Biochemist: The target is a DUF306 domain-containing protein from Polaribacter, possibly just one domain of it, and the binder is a nanobody.

Target sequence: MKKAYFFLFLISMFSCAEQPENKETEKDFLNTIVGKWNLSEIKGFSSTDIKNLRIAPFIKFEENKISGTNGCNNFFSSITTISKNNISFSPFGETKMMCQEMKISDTFGELISKTDMYFLKNNTLIFLNKKNENLLTFTKE

Starting nanobody: DVQLQESGGGLVQAGGSLRLSCAASGSVDDFVLMGWWRQAPGKEREFVARIYDSEETYLADSVKGRFTISIDSAENTLALQMNRLKPEDTAVYYCFADDPREYWGQGTQVTVSS

A model of the two together, with the target as the first chain:
């Protein structure tokens, strides 16, 4: 009787109170995405279109802070929420330069603000919208 | 450059099953994402299923419980098992993969007769 109660109590303790160290936290997901990520794919354009840009687009994560360039303007934001595969951003601010070619830079701004999910493996980061469409793909610098 | 080639499409009666395969020139275990999309005549291309890191699967609500996505590392293929097929599953099915570029197959026709 006492041994069976003690065994049931231990199972109940582990079942009711998951240890914090066994769960990934928001800080853990922030740490996995940290760094500078160069644009490799953008929906609606070829890789040649990206390579022909005078300034290579990138996004940089530092804790919850976001900075980068869309190839024309510098942009800034913050991560408002992050989990294993979901991410959300505050509204993006950006500089207001006029460039000779702005199709990719404008599209980059539109797509990054529609991002709902992220997938990371090795040195590749992929942003998807809620409809599972690939929006942007990056490689780590 | 990665090449993707679908196979296993065809004509099947409603309630039947088909298994689609997607052969890749690169290792299927190396992609961040692989998956399946479909396009019915006159409709936009729609998401069917994805597999993340060769392990974590997600299926669209319209096919959940009927379709299964998997990777066969021995054959180096992505598979879509389609059970209890309905006429509304009729579409061209496209394989896709991403790492670091997005790659698409040519598509395979699936036709479900009532």
């Amino acid at each position: 009787m006492k041994k069976a109660y003690f065994f049931l109590f231990l199972i109940s303790m582990f079942s009711c109170a998951e240890q914090p160290e066994n769960k990934e936290t928001e800080k853990d997901f922030l740490n996995t995405i940290v760094g500078k990520w160069n644009l490799s794919e953008i929906k609606g354009f070829s890789s040649t279109d990206i390579k022909n840009l005078r300034i290579a687009p990138f996004i940089k994560f530092e804790e919850n802070k976001i900075s980068g360039t869309n190839g024309c303007n510098n942009f800034f934001s913050s991560i408002t929420t992050i989990s294993k595969n979901n991410i959300s951003f505050s509204p993006f601010g950006e500089t207001k330069m006029m460039c000779q070619e702005m199709k990719i830079s404008d599209t980059f701004g539109e797509l990054i603000s529609k991002t709902d999910m992220y997938f990371l493996k090795n040195n590749t980061l992929i942003f998807l919208n809620k409809k599972n469409e690939n929006l942007l793909t990056f490689t780590k610098e | 450059d990665v090449q993707l080639q679908e196979s296993g499409g065809g004509l099947v009666q409603a309630g039947g099953s088909l298994r689609l395969s997607c052969a890749a020139s690169g290792s299927v275990d190396d992609f961040v994402l692989m998956g399946w999309w479909r396009q019915a005549p006159g409709k936009e291309r729609e998401f069917v299923a994805r597999i993340y890191d060769s392990e974590e699967t997600y299926l669209a609500d319209s096919v959940k419980g009927r379709f299964t996505i998997s990777i066969d590392s021995a054959e180096n293929t992505l598979a879509l098992q389609m059970n209890r097929l309905k006429p509304e599953d009729t579409a061209v099915y496209y394989c896709f993969a991403d790492d670091p570029r997005e790659y698409w197959g040519q598509g395979t026709q699936v036709t479900v007769s009532s």

Where do they meet?

Structural biologist: Mostly on the target's strands, around F119, K121, T124, I126 and L128, and on loops carrying K84, N132 and N134. Numbering is sequential along each chain, with no antibody scheme. All structures and effects on binding are computed by a model, not measured.

Biochemist: The first round pairs R50N in CDR2 with P100K in CDR3. What happens?

Structural biologist: The predicted effect is strongly negative. Originally, binder R50 lies against target F119 and hydrogen-bonds to N132, while binder P100 rests on target T139. The variant cannot be placed reliably, so neither edit can be singled out. The starting design remains the current lead.

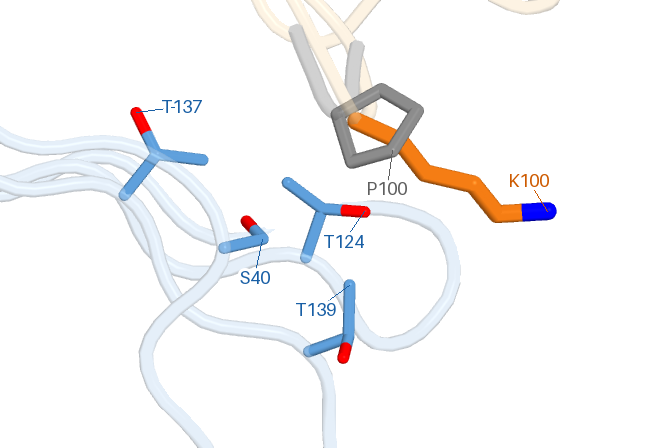
P100K is shown with the old side chain gray, the new one orange, and target S40, T124, T137 and T139 blue. In every panel, a dashed line is a polar contact in that particular model; the text follows the consensus of the predictions, so the two can differ.

Biochemist: What about E56A in CDR2 with R101N in CDR3?

Structural biologist: That pair also falls far behind in the prediction. It removes binder E56's salt bridge to target K84 and binder R101's light contact with target E41 and S47. Losing the bridge may matter, but there is no trustworthy pose to inspect.

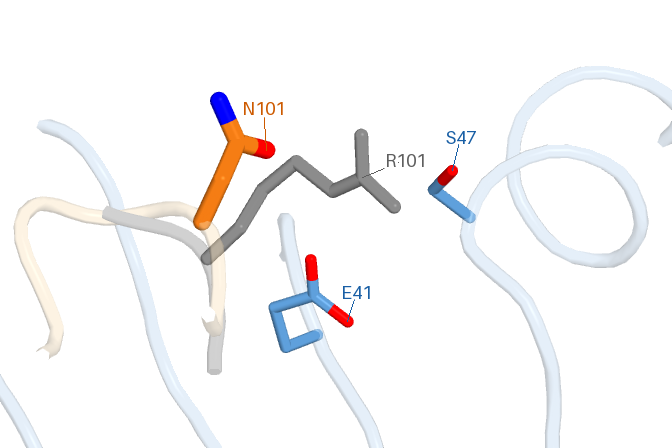
R101N is shown with target E41 and S47.

Biochemist: And D99S, in CDR3?

Structural biologist: It outperforms in silico and becomes the current lead. The aspartate hydrogen-bonds to target T124, which serine only grazes. Binder E56 also settles against target K84, while binder L33 loses contact with target I126. The contacts don't explain the gain, though shedding a charge that is costly to desolvate may help.

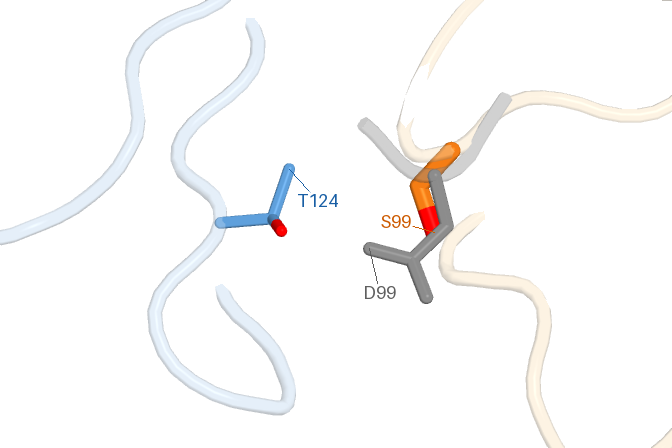
D99S is shown with target T124.

Biochemist: Next door, what does D98S do?

Structural biologist: The predicted effect is positive, so it is carried forward. Serine keeps the hydrogen bond to target N134 and gives up contact with I126. Perhaps a neutral group suits the edge of that hydrophobic surface better than a carboxylate.

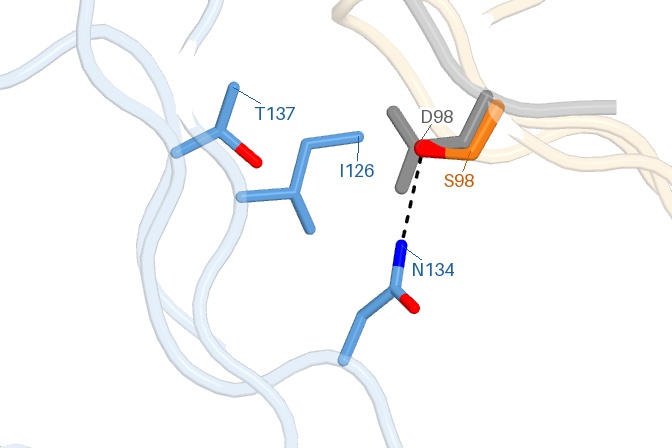
D98S is shown with target I126, N134 and T137.

Biochemist: Still in CDR3, how do S99G and E102D fare together?

Structural biologist: They come out ahead in the prediction, and both join the current lead. Binder S99 has no persistent contact by now, and glycine just skims target T124, I126 and T137. Binder E102 leans on target N134, whereas aspartate hydrogen-bonds to it and makes a backbone hydrogen bond with target E41, despite their like charges. Binder F96 gains contact with target N134, and binder P100 a backbone hydrogen bond with target S40, while binder Y52 and E56 lose packing against target N85 and K84, respectively. The loop may settle more comfortably, but the credit cannot be divided.

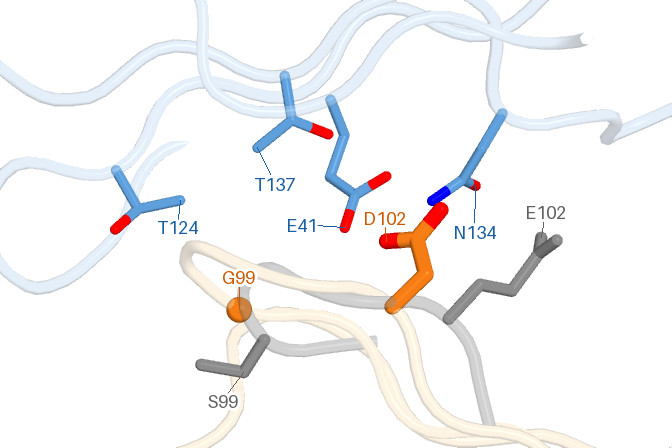
E102D and S99G are shown with target E41, T124, N134 and T137.

Biochemist: What does V32N do in CDR1?

Structural biologist: It underperforms badly in silico. Valine nestles among target F119, K121, T124 and I126. Asparagine hydrogen-bonds to the backbone of F119 and T124 but no longer packs against F119. Those bonds probably cannot repay the cost of burying an amide in place of a hydrophobic group.

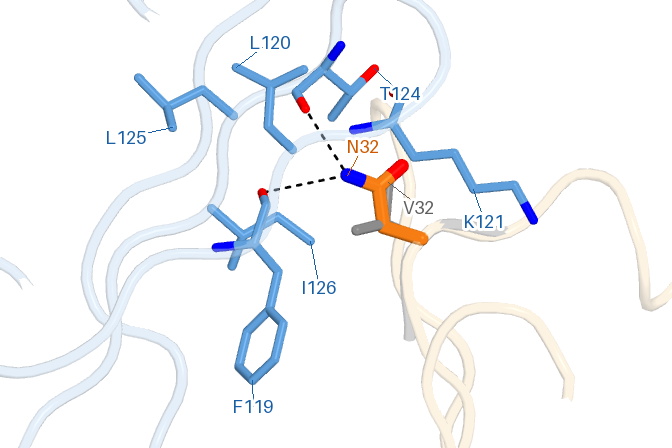
V32N is shown with target F119, K121, T124 and I126.

Biochemist: And V32H combined with S98L?

Structural biologist: The predicted effect is large and negative. With no dependable pose, the fate of binder V32's packing and binder S98's hydrogen bond to target N134 is unknown. Histidine may be too bulky or polar for the valine's niche, but this round does not isolate it.

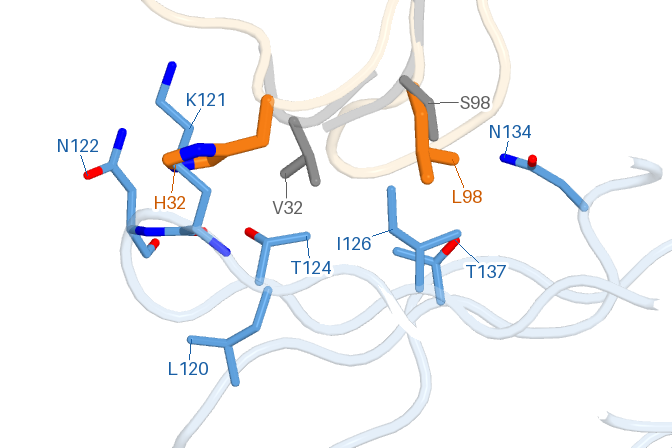
V32H and S98L are laid onto the earlier design's pose, with target K121, T124, I126 and N134.

Biochemist: How does E56H do in CDR2?

Structural biologist: It comes out behind in the prediction. The salt bridge to target K84 gives way to faint contact with K84 and N85. Target K121 also loses its interactions with binder D29 and D53, though binder Y52 now meets it. The acid seems to help seat the binder against both lysines.

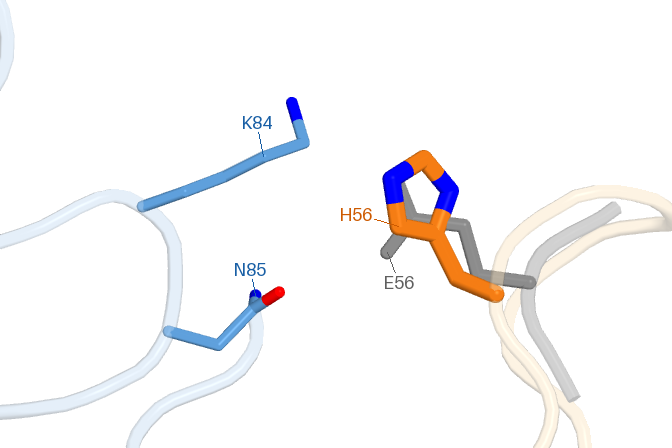
E56H is shown with target K84 and N85.

Biochemist: What about R50W?

Structural biologist: It underperforms the current lead in silico. Like arginine, tryptophan contacts target F119 and hydrogen-bonds to N132, and it adds packing against N132. The contacts don't account for the loss; arginine's charge or flexibility may matter.

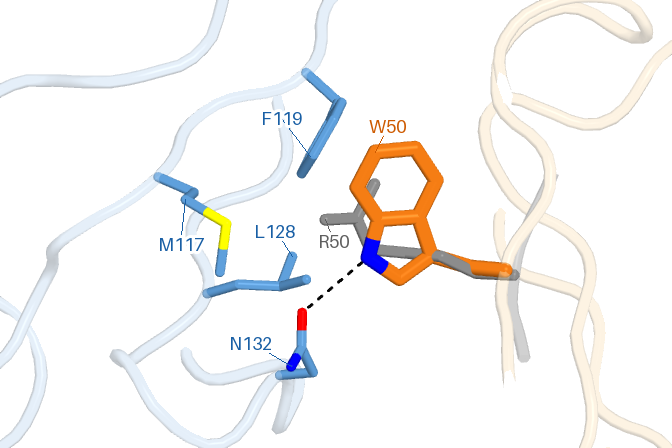
R50W is shown with target M117, F119, L128 and N132.

Biochemist: And R101Y, in CDR3?

Structural biologist: The prediction is essentially level, so arginine stays. In the current lead it forms a salt bridge with target E41, whereas tyrosine lies across target S40, E41 and S47. The ring's broader contact may offset the lost charge pair.

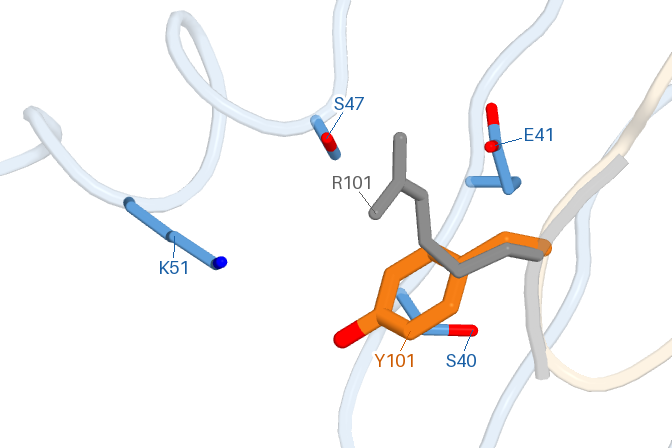
R101Y is shown with target S40, E41, S47 and K51.

Biochemist: What does P100R do beside it?

Structural biologist: Its predicted effect is neutral, and it is not kept. Arginine preserves the contact with target T139 but loses the backbone hydrogen bond with S40. Neither that bond nor proline's rigidity appears essential.

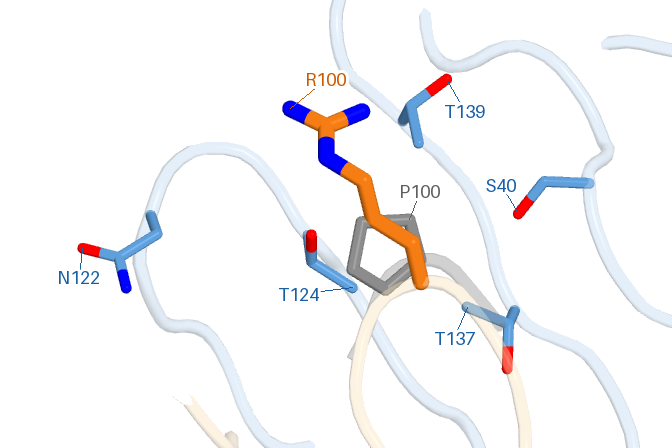
P100R is shown with target S40, T124, T137 and T139.

Biochemist: The next round combines D30E in CDR1 with D102E. How does it compare?

Structural biologist: It roughly ties in silico, leaving the current lead unchanged. Binder position 30 loses its fleeting contact with target K121 and N122. Binder E102 again rests on target N134 without the aspartate's hydrogen bonds, and binder F96 parts from that asparagine. This hints that glycine contributed to the earlier paired gain, although D30E clouds the comparison.

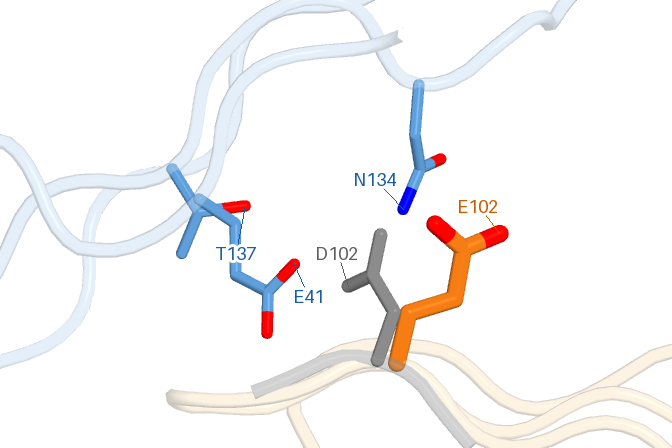
D102E is shown with target E41, N134 and T137.

Biochemist: What about Y52F, in CDR2?

Structural biologist: The prediction hardly moves, and tyrosine stays. Phenylalanine still sits against target F119 and L120 but cannot hydrogen-bond to the L120 backbone. That suggests the ring matters more than the hydroxyl.

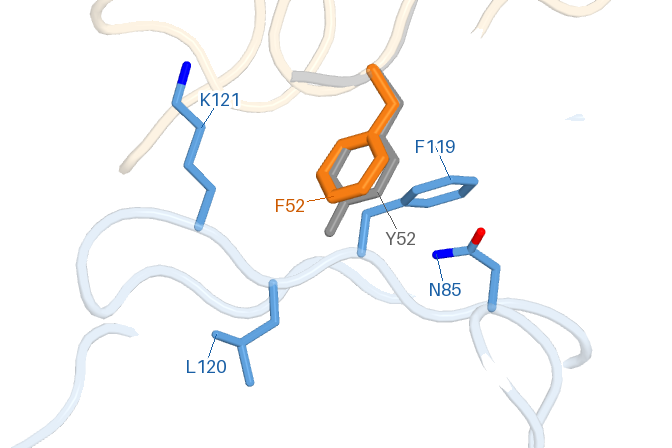
Y52F is shown with target N85, F119, L120 and K121.

Biochemist: And Y52L together with F31L in CDR1?

Structural biologist: They come out far behind in the prediction. Binder L52 keeps target F119 but loses L120, and binder L31 lacks the phenylalanine's backbone hydrogen bond to target K121. Binder D29's bond to that lysine also goes, as does packing of binder V32 and L33 against target F119 and L128, respectively. One or both rings may brace the loops.

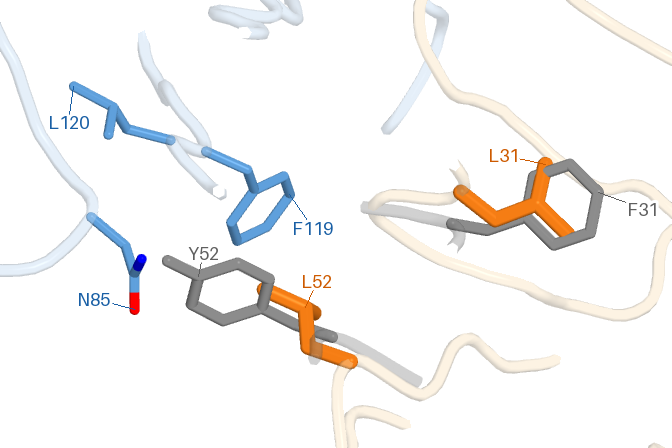
Y52L and F31L are shown with target N85, F119 and L120.

Biochemist: How about L33I in CDR1 with S98R?

Structural biologist: The pair underperforms by a wide margin in silico. Leucine spans target F119, I126 and L128, while isoleucine reaches only F119. Binder R98 lies against target I126 and N134 without serine's hydrogen bond. Binder Y52 gains target N85, and binder F96 loses target N134. Isoleucine's different branching, the new charge, or both could be responsible.

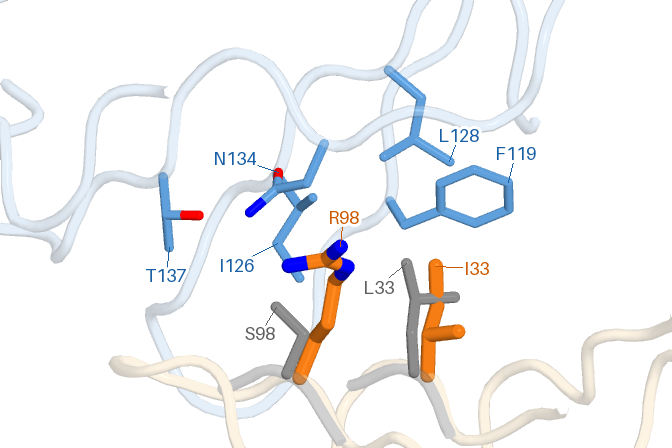
L33I and S98R are shown with target F119, I126, L128 and N134.

Biochemist: What does D30N do?

Structural biologist: It makes no appreciable predicted difference and is not adopted. Both side chains merely brush target K121 and N122, so this peripheral charge seems dispensable.

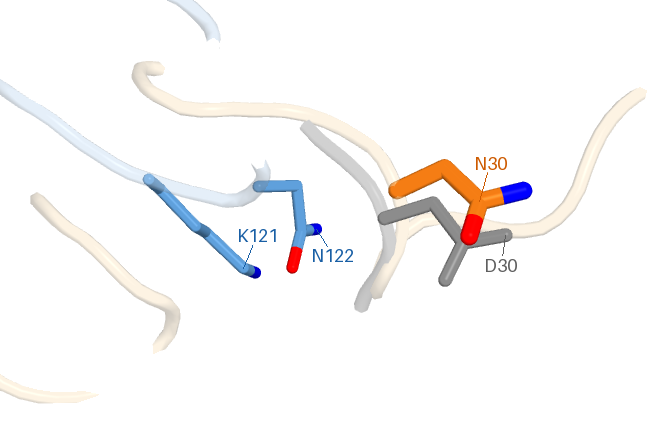
D30N is shown with target K121 and N122.

Biochemist: And S98F?

Structural biologist: It runs about even in silico, so serine remains. Phenylalanine trades the hydrogen bond to target N134 for packing against it, while binder F96 loses that contact and binder Y52 gains target N85. Since a large ring fits, serine's advantage over aspartate probably reflects charge more than size.

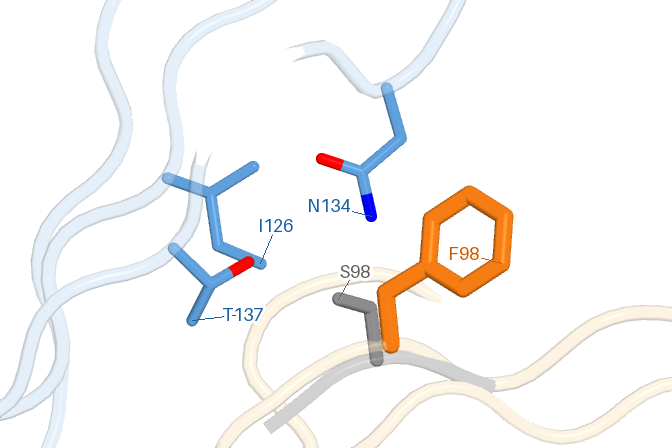
S98F is shown with target I126, N134 and T137.

Biochemist: What happens with D53L, in CDR2?

Structural biologist: The predicted effect is negative. Leucine still lies alongside target K121 but cannot form the aspartate's salt bridge. Touching the lysine apparently does not substitute for pairing with its charge.

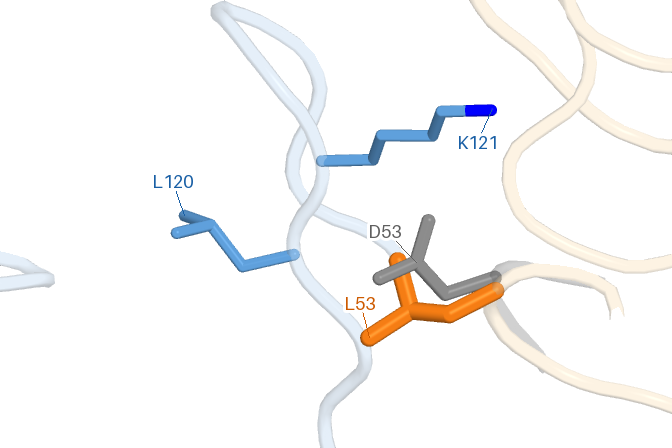
D53L is shown with target L120 and K121.

Biochemist: Which design is best overall?

Structural biologist: The one from round five, which carries D98S, D99G and E102D relative to the start. It comes out far ahead of the starting design in the prediction, with a confidently modelled interface.

Final nanobody: DVQLQESGGGLVQAGGSLRLSCAASGSVDDFVLMGWWRQAPGKEREFVARIYDSEETYLADSVKGRFTISIDSAENTLALQMNRLKPEDTAVYYCFASGPRDYWGQGTQVTVSS

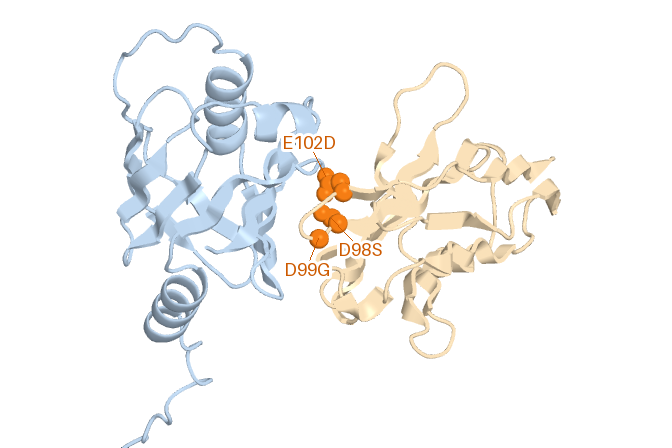
The whole final complex is shown with the target pale blue, the binder pale orange, and D98S, D99G and E102D as orange spheres.

Biochemist: So what does this target want from a binder?

Structural biologist: The predictions favor hydrophobic cover for target F119, I126 and L128, supplied by binder V32 and L33, with an aromatic ring at binder position 52 against target F119 and L120. Around that core, they favor acids at binder positions 53 and 56 to pair with target K121 and K84, and arginine at binder position 50 reaching target N132. The backbone of binder D29 and F31 also engages target K121.

In CDR3, they favor uncharged residues over aspartate at 98 and 99: serine or phenylalanine at 98, facing target N134, and glycine at 99, whose gain comes together with aspartate at 102. Binder positions 30, 100, 101 and 102 each tolerate some change.

The predictions argue against an amide at binder position 32, tryptophan at 50, and removing either lysine-pairing acid. Replacing the rings at 31 and 52 with leucine, or combining isoleucine at 33 with arginine at 98, is also disfavored, though that evidence comes only from paired edits.